The target is a Type II toxin-antitoxin system HicB family antitoxin from the Terrabacteria group, possibly just one domain of it.

Target sequence: MTRNKDLSYYLSLPYTIELIPDEDGFWFAQIPLLRGCMTQGASRAEALEMLDDAKRLWLESALARGIPIPEPAVARSAR

Starting minibinder sequence: SKLNQLFIKVMGLLSKAKKALNMAEAGEDPKEVKSRLKENEVTHKELAAAVEKVEDEEVKGELKWLLATIKRYFGETKEALRRN

Predicted starting complex, target first:
Amino acid sequence: MTRNKDLSYYLSLPYTIELIPDEDGFWFAQIPLLRGCMTQGASRAEALEMLDDAKRLWLESALARGIPIPEPAVARSAR
Amino acid sequence: SKLNQLFIKVMGLLSKAKKALNMAEAGEDPKEVKSRLKENEVTHKELAAAVEKVEDEEVKGELKWLLATIKRYFGETKEALRRN
């Protein structure tokens, strides 16, 4: 029997990432579909690395709390 | 917005706390891990104070839950340092 939707399932989904430079030379990064999953870094690479960690932690927390996790439209279309 | 900046800072600290924990669990440079932990604890206290000023109770609760997760990582990091 295959597993239900777990952390690995959500980590594989093609969530849209926004990566925006700010005035101070930092990079704002977020996953808009995952409310509050946002961070910034001193470089694009750092901001994305921090966002990947934030994504894992956000998803782990939502799973532990039984909070519904929104899925990107591409994932729904791909079925 | 000021609320977005607060979330960014809290999520950033969560990431830093996880990095320090991963280093501790790997048995990496314990002096560096302890330095990161101390720095992160200072930042946590500052953010907790700022979060207490948030007026929206739902948003405050979400921020406090994230701060509590960070604090648990501090404890796990200390435990890992003792084991390695």
């Amino acid at each position: 029997m295959t597993r239900n939707k777990d952390l690995s399932y959500y980590l594989s989904l093609p969530y849209t990432i926004e990566l925006i430079p700010d005035e101070d030379g930092f990079w704002f990064a977020q996953i808009p579909l995952l409310r509050g999953c946002m961070t910034q870094g001193a470089s694009r690479a750092e901001a994305l690395e921090m966002l990947d960690d934030a994504k894992r932690l956000w998803l782990e927390s939502a799973l532990a709390r039984g909070i519904p996790i929104p899925e990107p439209a591409v994932a729904r279309s791909a079925r | 917005s000021k609320l977005n900046q607060l979330f960014i800072k809290v999520m950033g600290l969560l990431s830093k706390a996880k990095k320090a924990l991963n280093m501790a669990e790997a048995g990496e440079d314990p002096k560096e891990v302890k330095s990161r932990l101390k720095e992160n604890e200072v930042t946590h206290k500052e953010l907790a104070a700022a979060v207490e000023k948030v007026e929206d109770e739902e948003v405050k609760g979400e921020l406090k839950w994230l701060l509590a997760t960070i604090k648990r990582y501090f404890g796990e990091t200390k435990e890992a340092l003792r084991r390695n």

Every structure and outcome here comes from comparing computed predictions, and none is measured.

Does the target get a stronger partner if we change the binder's asparagine 4 to glycine, phenylalanine 7 to glutamate and leucine 14 to lysine? In the parent, our best design so far, all three lie on helix 1: Asn4 touches target Met38, Phe7 touches Gly36 and Met38, and Leu14 touches Leu57. No, the prediction is a weaker partner, with no reliable pose. Putting charges at two nonpolar contacts may be costly, though the replacements cannot be judged separately.

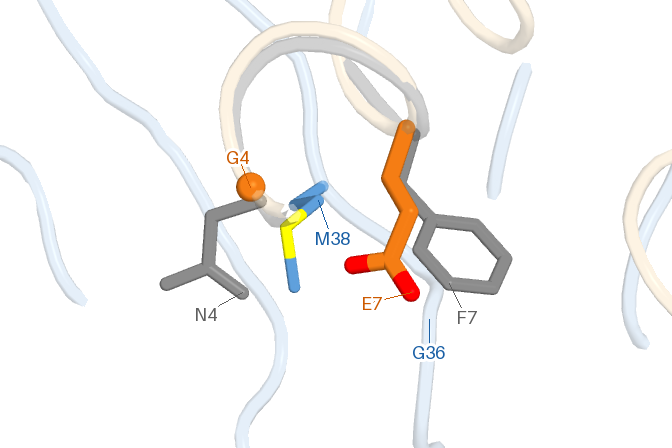
Phenylalanine 7 to glutamate and asparagine 4 to glycine on the parent's pose, with old side chains gray, new ones orange, and target Gly36 and Met38 blue. In every panel, a dashed line is a polar contact in that particular model; only those that persist from model to model count as bonds in the text.

What verdict describes the predicted effect on binding of tyrosine 73 to arginine, on helix 3, where the ring rests against target Leu57? None. Arg73 finds no lasting contact, while binder Trp65 picks up target Trp58, perhaps offsetting the loss. We keep the parent.

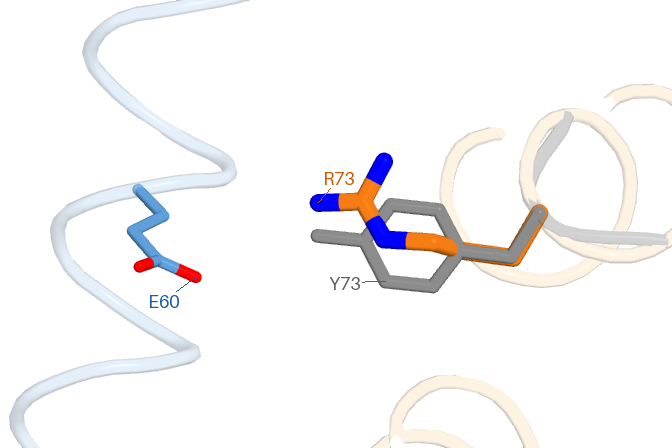
Tyrosine 73 to arginine, shown with target Glu60.

Would tryptophan 65 to methionine strengthen the grip, given that this helix 3 residue lies against target Ser61 and Arg65? No, predicted binding stays roughly where it was, and the parent stands. Met65 keeps both contacts, and binder Thr69 gains a hydrogen bond to target Ser61. A flexible nonpolar chain can apparently stand in for the ring.

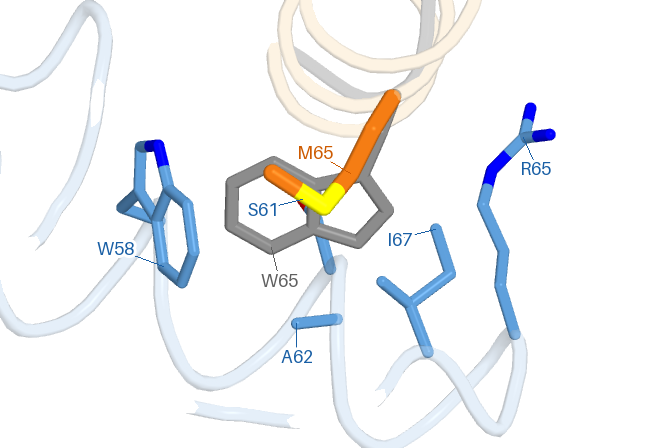
Tryptophan 65 to methionine, among target Trp58, Ser61 and Arg65.

True or false: asparagine 4 to threonine with isoleucine 8 to threonine would outperform the parent? Asn4 touches target Met38, and Ile8, on helix 1, covers the target's strand residues Phe28, Met38, Thr39 and Gln40. False, the mutant is predicted to underperform. It cannot be placed with confidence, possibly because threonine is too polar for that patch.

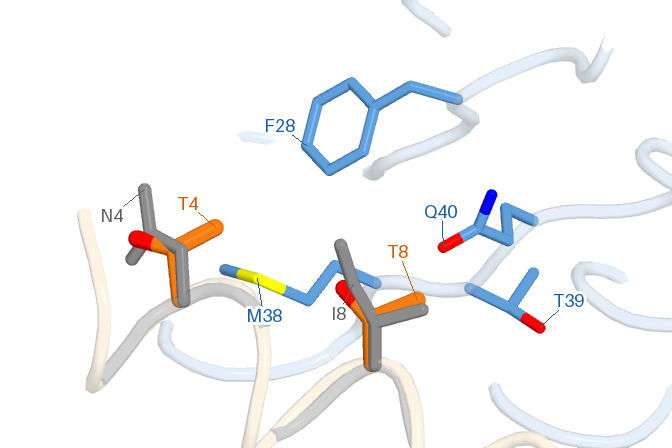
Isoleucine 8 and asparagine 4, each to threonine, on the parent's pose by target Phe28 and Met38.

Would asparagine 4 to tyrosine alone, beside target Met38, tighten or loosen the grip? Loosen it, by prediction. No dependable pose emerges to explain why, though a bulky ring may fit poorly here.

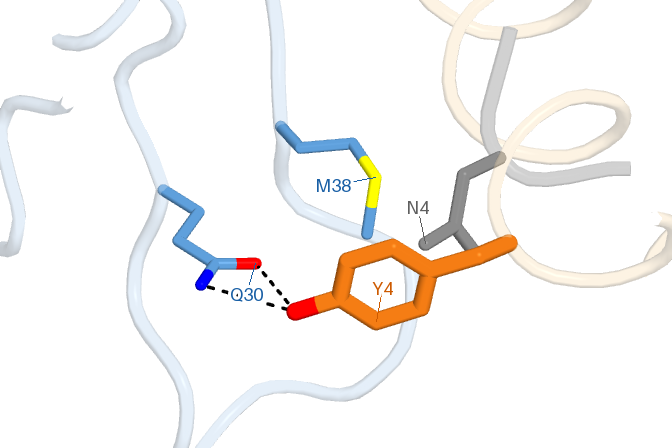
Asparagine 4 to tyrosine, with target Gln30 and Met38.

Do serine 15 to asparagine and tryptophan 65 to threonine make a stronger partner? Ser15, on helix 1, hydrogen-bonds to target Asp53, and Trp65 meets target Ser61 and Arg65. No, a weaker one is expected, and its placement is uncertain. Asparagine may spoil the hydrogen bond, or threonine may lack the reach of tryptophan and methionine.

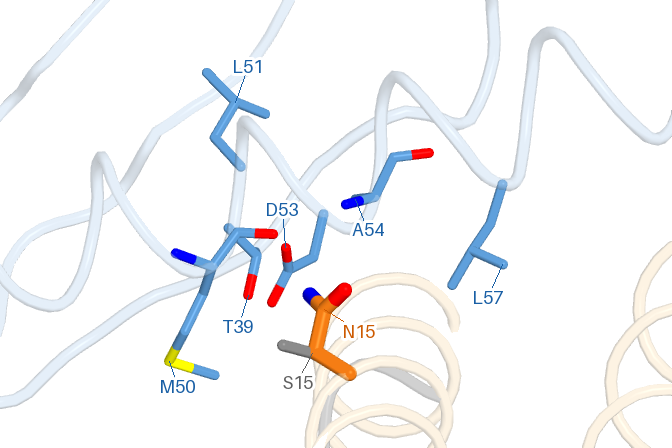
Serine 15 to asparagine on the parent's pose, near target Asp53, Ala54 and Leu57.

What is predicted for binding after asparagine 4 to leucine, isoleucine 8 to aspartate and glycine 12 to leucine? Asn4 and Ile8 share target Met38, while Gly12, further along helix 1, only grazes target Thr39 and Met50. Decline. The pose is unresolved, but a plausible cost is burying a charge against target Phe28 and Met38.

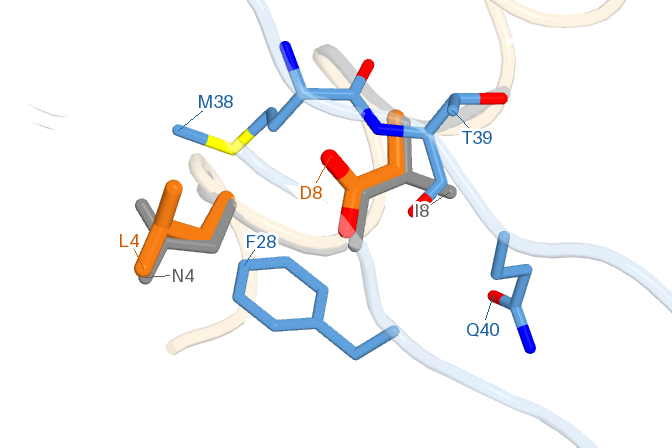
Isoleucine 8 to aspartate and asparagine 4 to leucine on the parent's pose, facing target Phe28 and Met38.

Would asparagine 4 to aspartate and isoleucine 8 to valine strengthen the hold on those same target strands? No, computed binding is about level, so neither is kept. Both new residues preserve the old contacts, although binder Met11 loses target Met38. Valine is shaped like threonine but nonpolar, which suggests that greasiness matters at position 8.

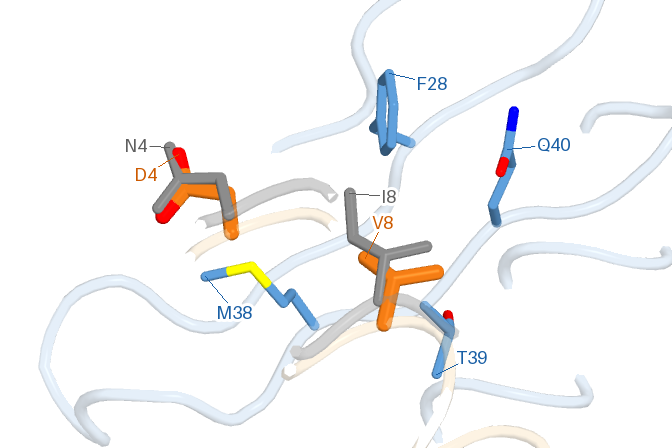
Isoleucine 8 to valine and asparagine 4 to aspartate, with target Phe28, Met38, Thr39 and Gln40.

True or false: glutamate 62 to isoleucine, at a helix 3 site that just brushes target Arg35, would beat the parent? True, and by a large predicted margin, so this mutant becomes the parent. Ile62 settles against Arg35 and the pose shifts. Binder Met11 trades target Met38 for Trp58, while binder Lys18 reaches target Leu57 and forms a salt bridge with Glu60. Arginine has a nonpolar stem as well as a charge, and packing there may seat the whole binder better.

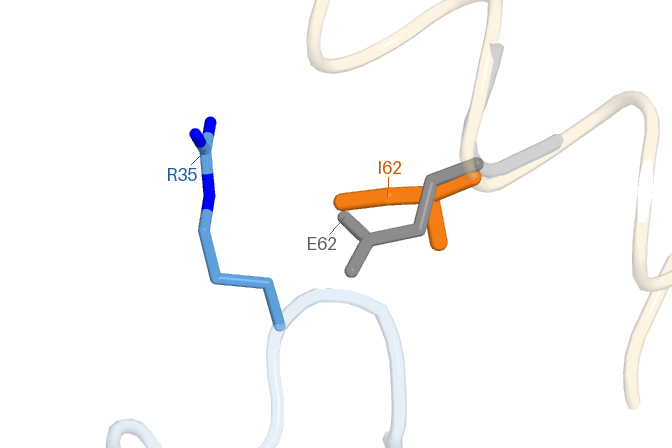
Glutamate 62 to isoleucine, beside target Arg35.

Do methionine 11 to arginine, lysine 18 to histidine and leucine 66 to asparagine tighten or loosen the grip? Met11 touches target Ala54 and Trp58, Lys18 holds Leu57 and Glu60, and Leu66, on helix 3, skims Trp58 and Ser61. They loosen it greatly in the prediction, leaving no trustworthy pose. A buried charge at position 11 and a lost salt bridge are both reasonable suspects.

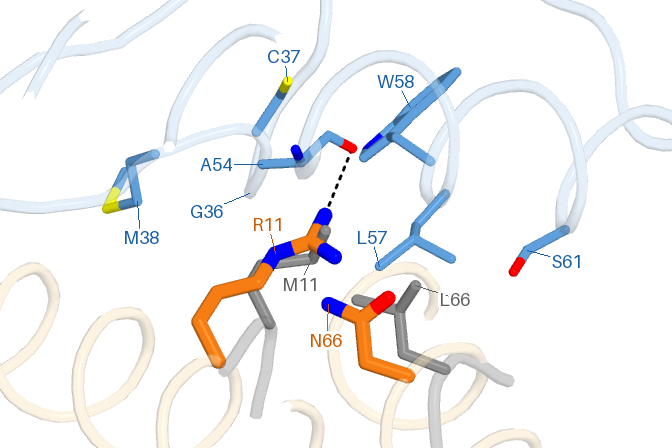
Methionine 11 to arginine and leucine 66 to asparagine, around target Ala54, Trp58 and Ser61.

Does the target gain a stronger partner from valine 59 to glycine and tyrosine 73 to tryptophan? These helix 3 residues now make only glancing contact, with target Arg35 and Glu60 respectively. Yes, a stronger partner is predicted, and both replacements carry forward. Trp73 lies against target Leu57, Gly59 stays marginal, and the binder's loop residue Asp56 gains a salt bridge to target Arg35. The broader ring may cover the leucine better, and glycine may let the loop adjust.

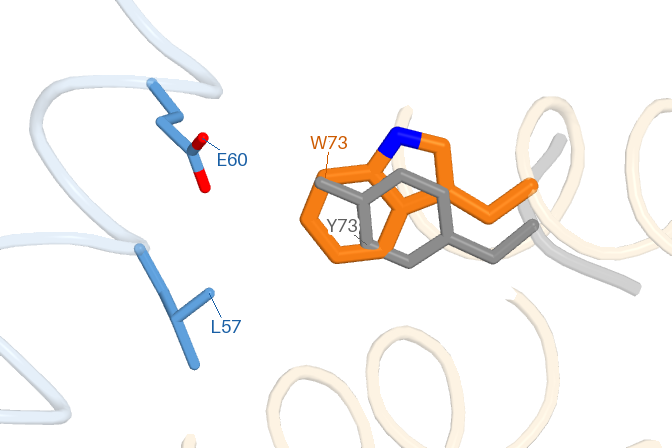
Tyrosine 73 to tryptophan, with target Leu57 and Glu60.

Which word sums up predicted binding after glutamate 58 to serine, isoleucine 62 to threonine and tryptophan 65 to tyrosine? On helix 3, Glu58 forms a salt bridge with target Arg35, Ile62 leans on that arginine, and Trp65 now spans target Trp58, Ser61, Ala62, Arg65 and Ile67. Decline, and a steep one. With no credible pose, we can only infer that disturbing both sites removes too much support.

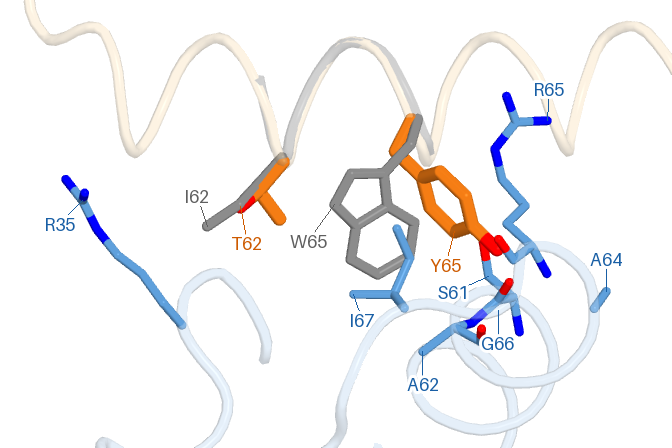
Tryptophan 65 to tyrosine and isoleucine 62 to threonine on the parent's pose, near target Arg35, Ser61 and Arg65.

Would phenylalanine 7 to leucine, isoleucine 8 to phenylalanine and tryptophan 65 to glutamine strengthen the grip? The first two flank target Met38, and Trp65 covers the patch from target Trp58 to Ile67. No, the modelled grip is far weaker, with no settled pose. A rigid ring may crowd position 8, and the other replacements give up nonpolar surface.

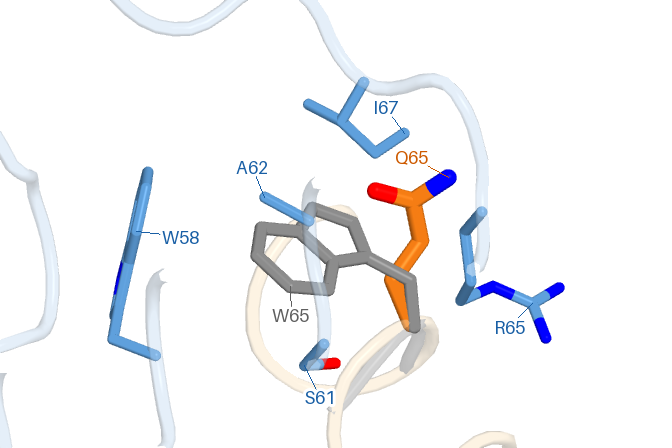
Tryptophan 65 to glutamine on the parent's pose, among target Trp58, Arg65 and Ile67.

True or false: glutamine 5 to tyrosine, phenylalanine 7 to glutamine and glutamate 58 to arginine would outdo the parent? Gln5, on helix 1, hardly reaches target Gln40, Phe7 covers Gly36 and Met38, and Glu58 pairs with Arg35. False, the mutant is predicted to fall far short. Its pose is uncertain, but likely costs are the missing ring and a positive charge facing target Arg35.

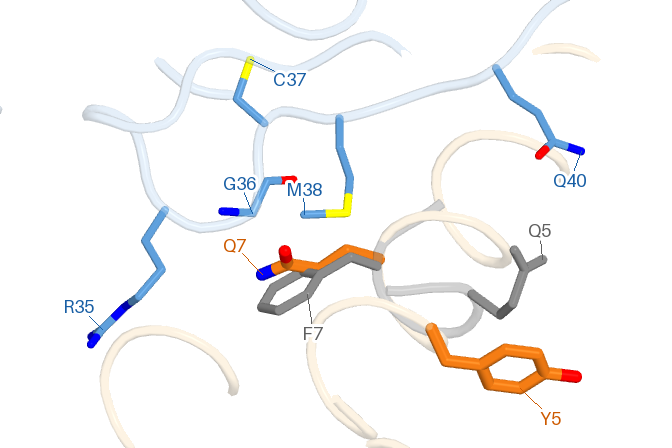
Phenylalanine 7 to glutamine and glutamine 5 to tyrosine, with target Gly36, Met38 and Gln40.

Does phenylalanine 7 to glutamine by itself tighten or loosen the hold at target Gly36 and Met38? It loosens the predicted hold sharply. Gln7 still touches both residues, so contact alone does not explain the result. A flat, nonpolar ring probably suits this surface much better than an amide.

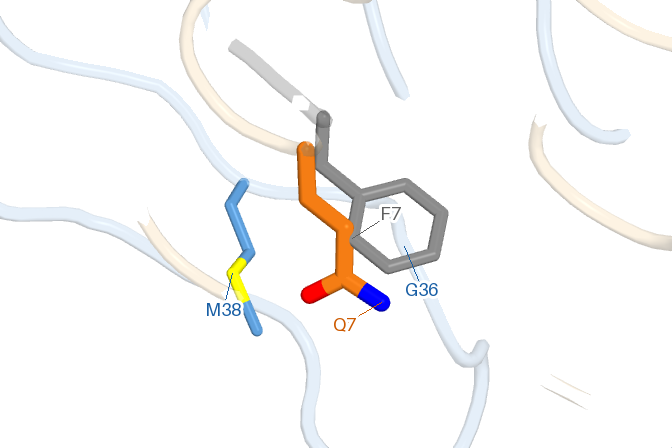
Phenylalanine 7 to glutamine, against target Gly36 and Met38.

Do we get a stronger partner from isoleucine 8 to methionine, leucine 66 to asparagine and arginine 72 to aspartate? Ile8 touches target Phe28, Met38 and Thr39, while on helix 3 Leu66 skims target Trp58 and Ser61, and Arg72 grazes Ala64. Yes, it is computed to be stronger and becomes the parent. Met8 keeps the strand contacts, Asn66 hydrogen-bonds to target Ser61, and Asp72 forms a salt bridge with target Arg65. The new polar pairs may help, though no replacement is isolated. Notice that Asn66 also appears in an earlier losing mutant: a group's result is no verdict on each member.

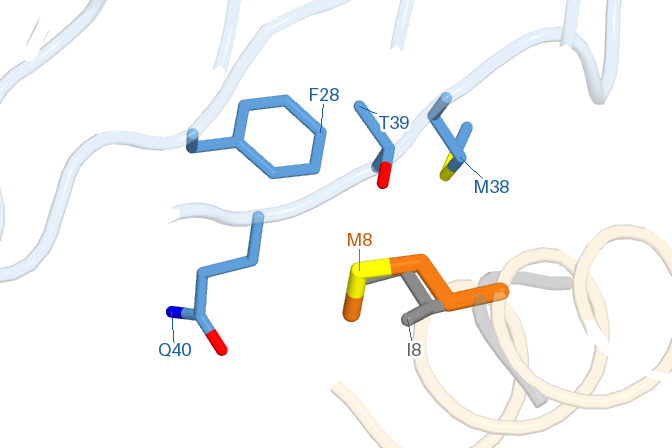
Isoleucine 8 to methionine, with target Phe28, Met38, Thr39 and Gln40.

What verdict fits predicted binding after isoleucine 62 to alanine and asparagine 66 to histidine, at the contacts with target Arg35 and Ser61 respectively? Decline. His66 hydrogen-bonds to target Trp58 and Ser61 and rests on Trp58, but Ala62 has no stable contact. The lost packing may outweigh whatever histidine adds.

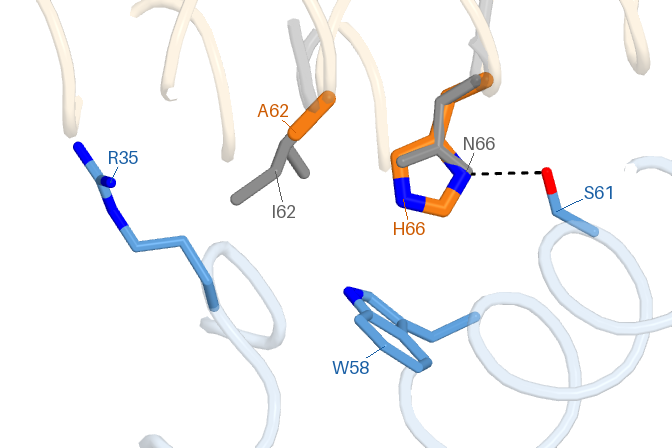
Asparagine 66 to histidine and isoleucine 62 to alanine, with target Arg35, Trp58 and Ser61.

Would phenylalanine 7 to glutamine strengthen this newer parent's grip, where the ring still covers target Gly36 and Met38? No, it weakens predicted binding. Gln7 again keeps both contacts, so the preference for the ring seems to survive changes elsewhere.

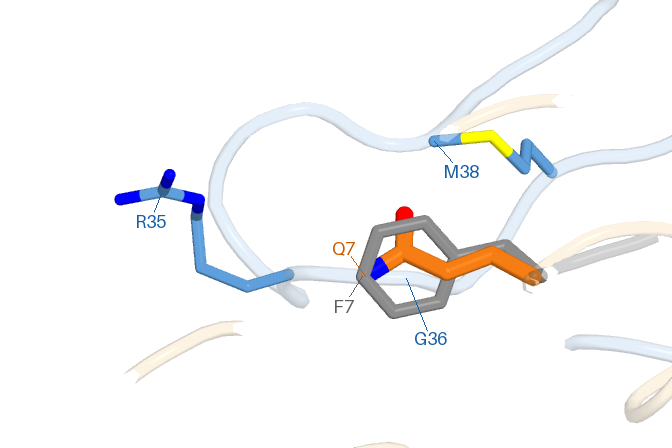
Phenylalanine 7 to glutamine, near target Arg35, Gly36 and Met38.

True or false: glycine 59 to serine, at the fringe of target Arg35, would outperform the parent? False, the two are predicted to tie, and glycine stays. Ser59 is just as peripheral, which suggests that either small residue will do.

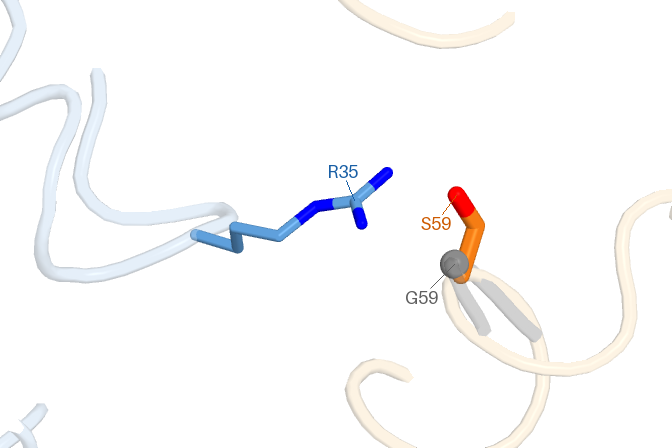
Glycine 59 to serine, beside target Arg35.

The best design overall, predicted to bind far better than the start, is: SKLNQLFMKVMGLLSKAKKALNMAEAGEDPKEVKSRLKENEVTHKELAAAVEKVEDEEGKGILKWNLATIKDWFGETKEALRRN

It carries isoleucine 8 to methionine, valine 59 to glycine, glutamate 62 to isoleucine, leucine 66 to asparagine, arginine 72 to aspartate and tyrosine 73 to tryptophan, and its interface is modelled with confidence.

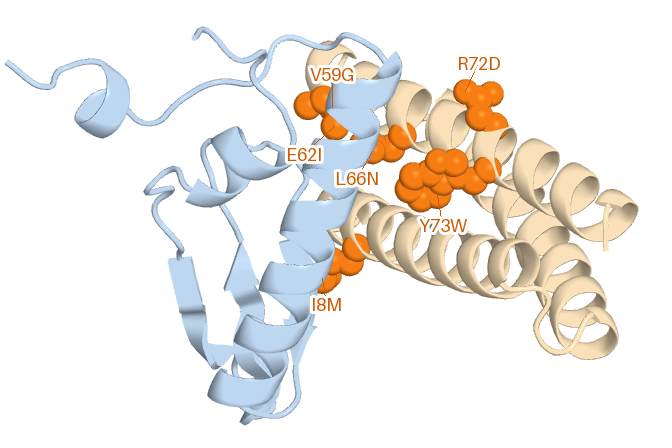
The whole final complex, with the target pale blue, the binder pale orange and side chains that differ from the start as orange spheres.

So what does this target want from a binder? On helix 1, the predictions favor phenylalanine at 7 against target Gly36 and Met38, and a nonpolar, nonaromatic chain at 8 over the target's strands. Binder Met11 and Leu14 supply nonpolar cover for the target's helix, while Ser15 and Lys18 pair with target Asp53 and Glu60, though none of these four is tested alone.

On helix 3, the clearest preference is isoleucine at 62 against target Arg35, whose charge is met by binder Glu58 and the nearby loop's Asp56. The favored design also has large nonpolar residues at 65 and 73, hydrogen-bonding groups at 66 and 69 for target Ser61, and an acid at 72 for target Arg65. The predictions argue against glutamine at 7 and tyrosine at 4. Less certainly, since the evidence comes from combined replacements, they disfavor charges at 7, 8, 11 and 14, small side chains at 62 and 65, and losing the acid at 58.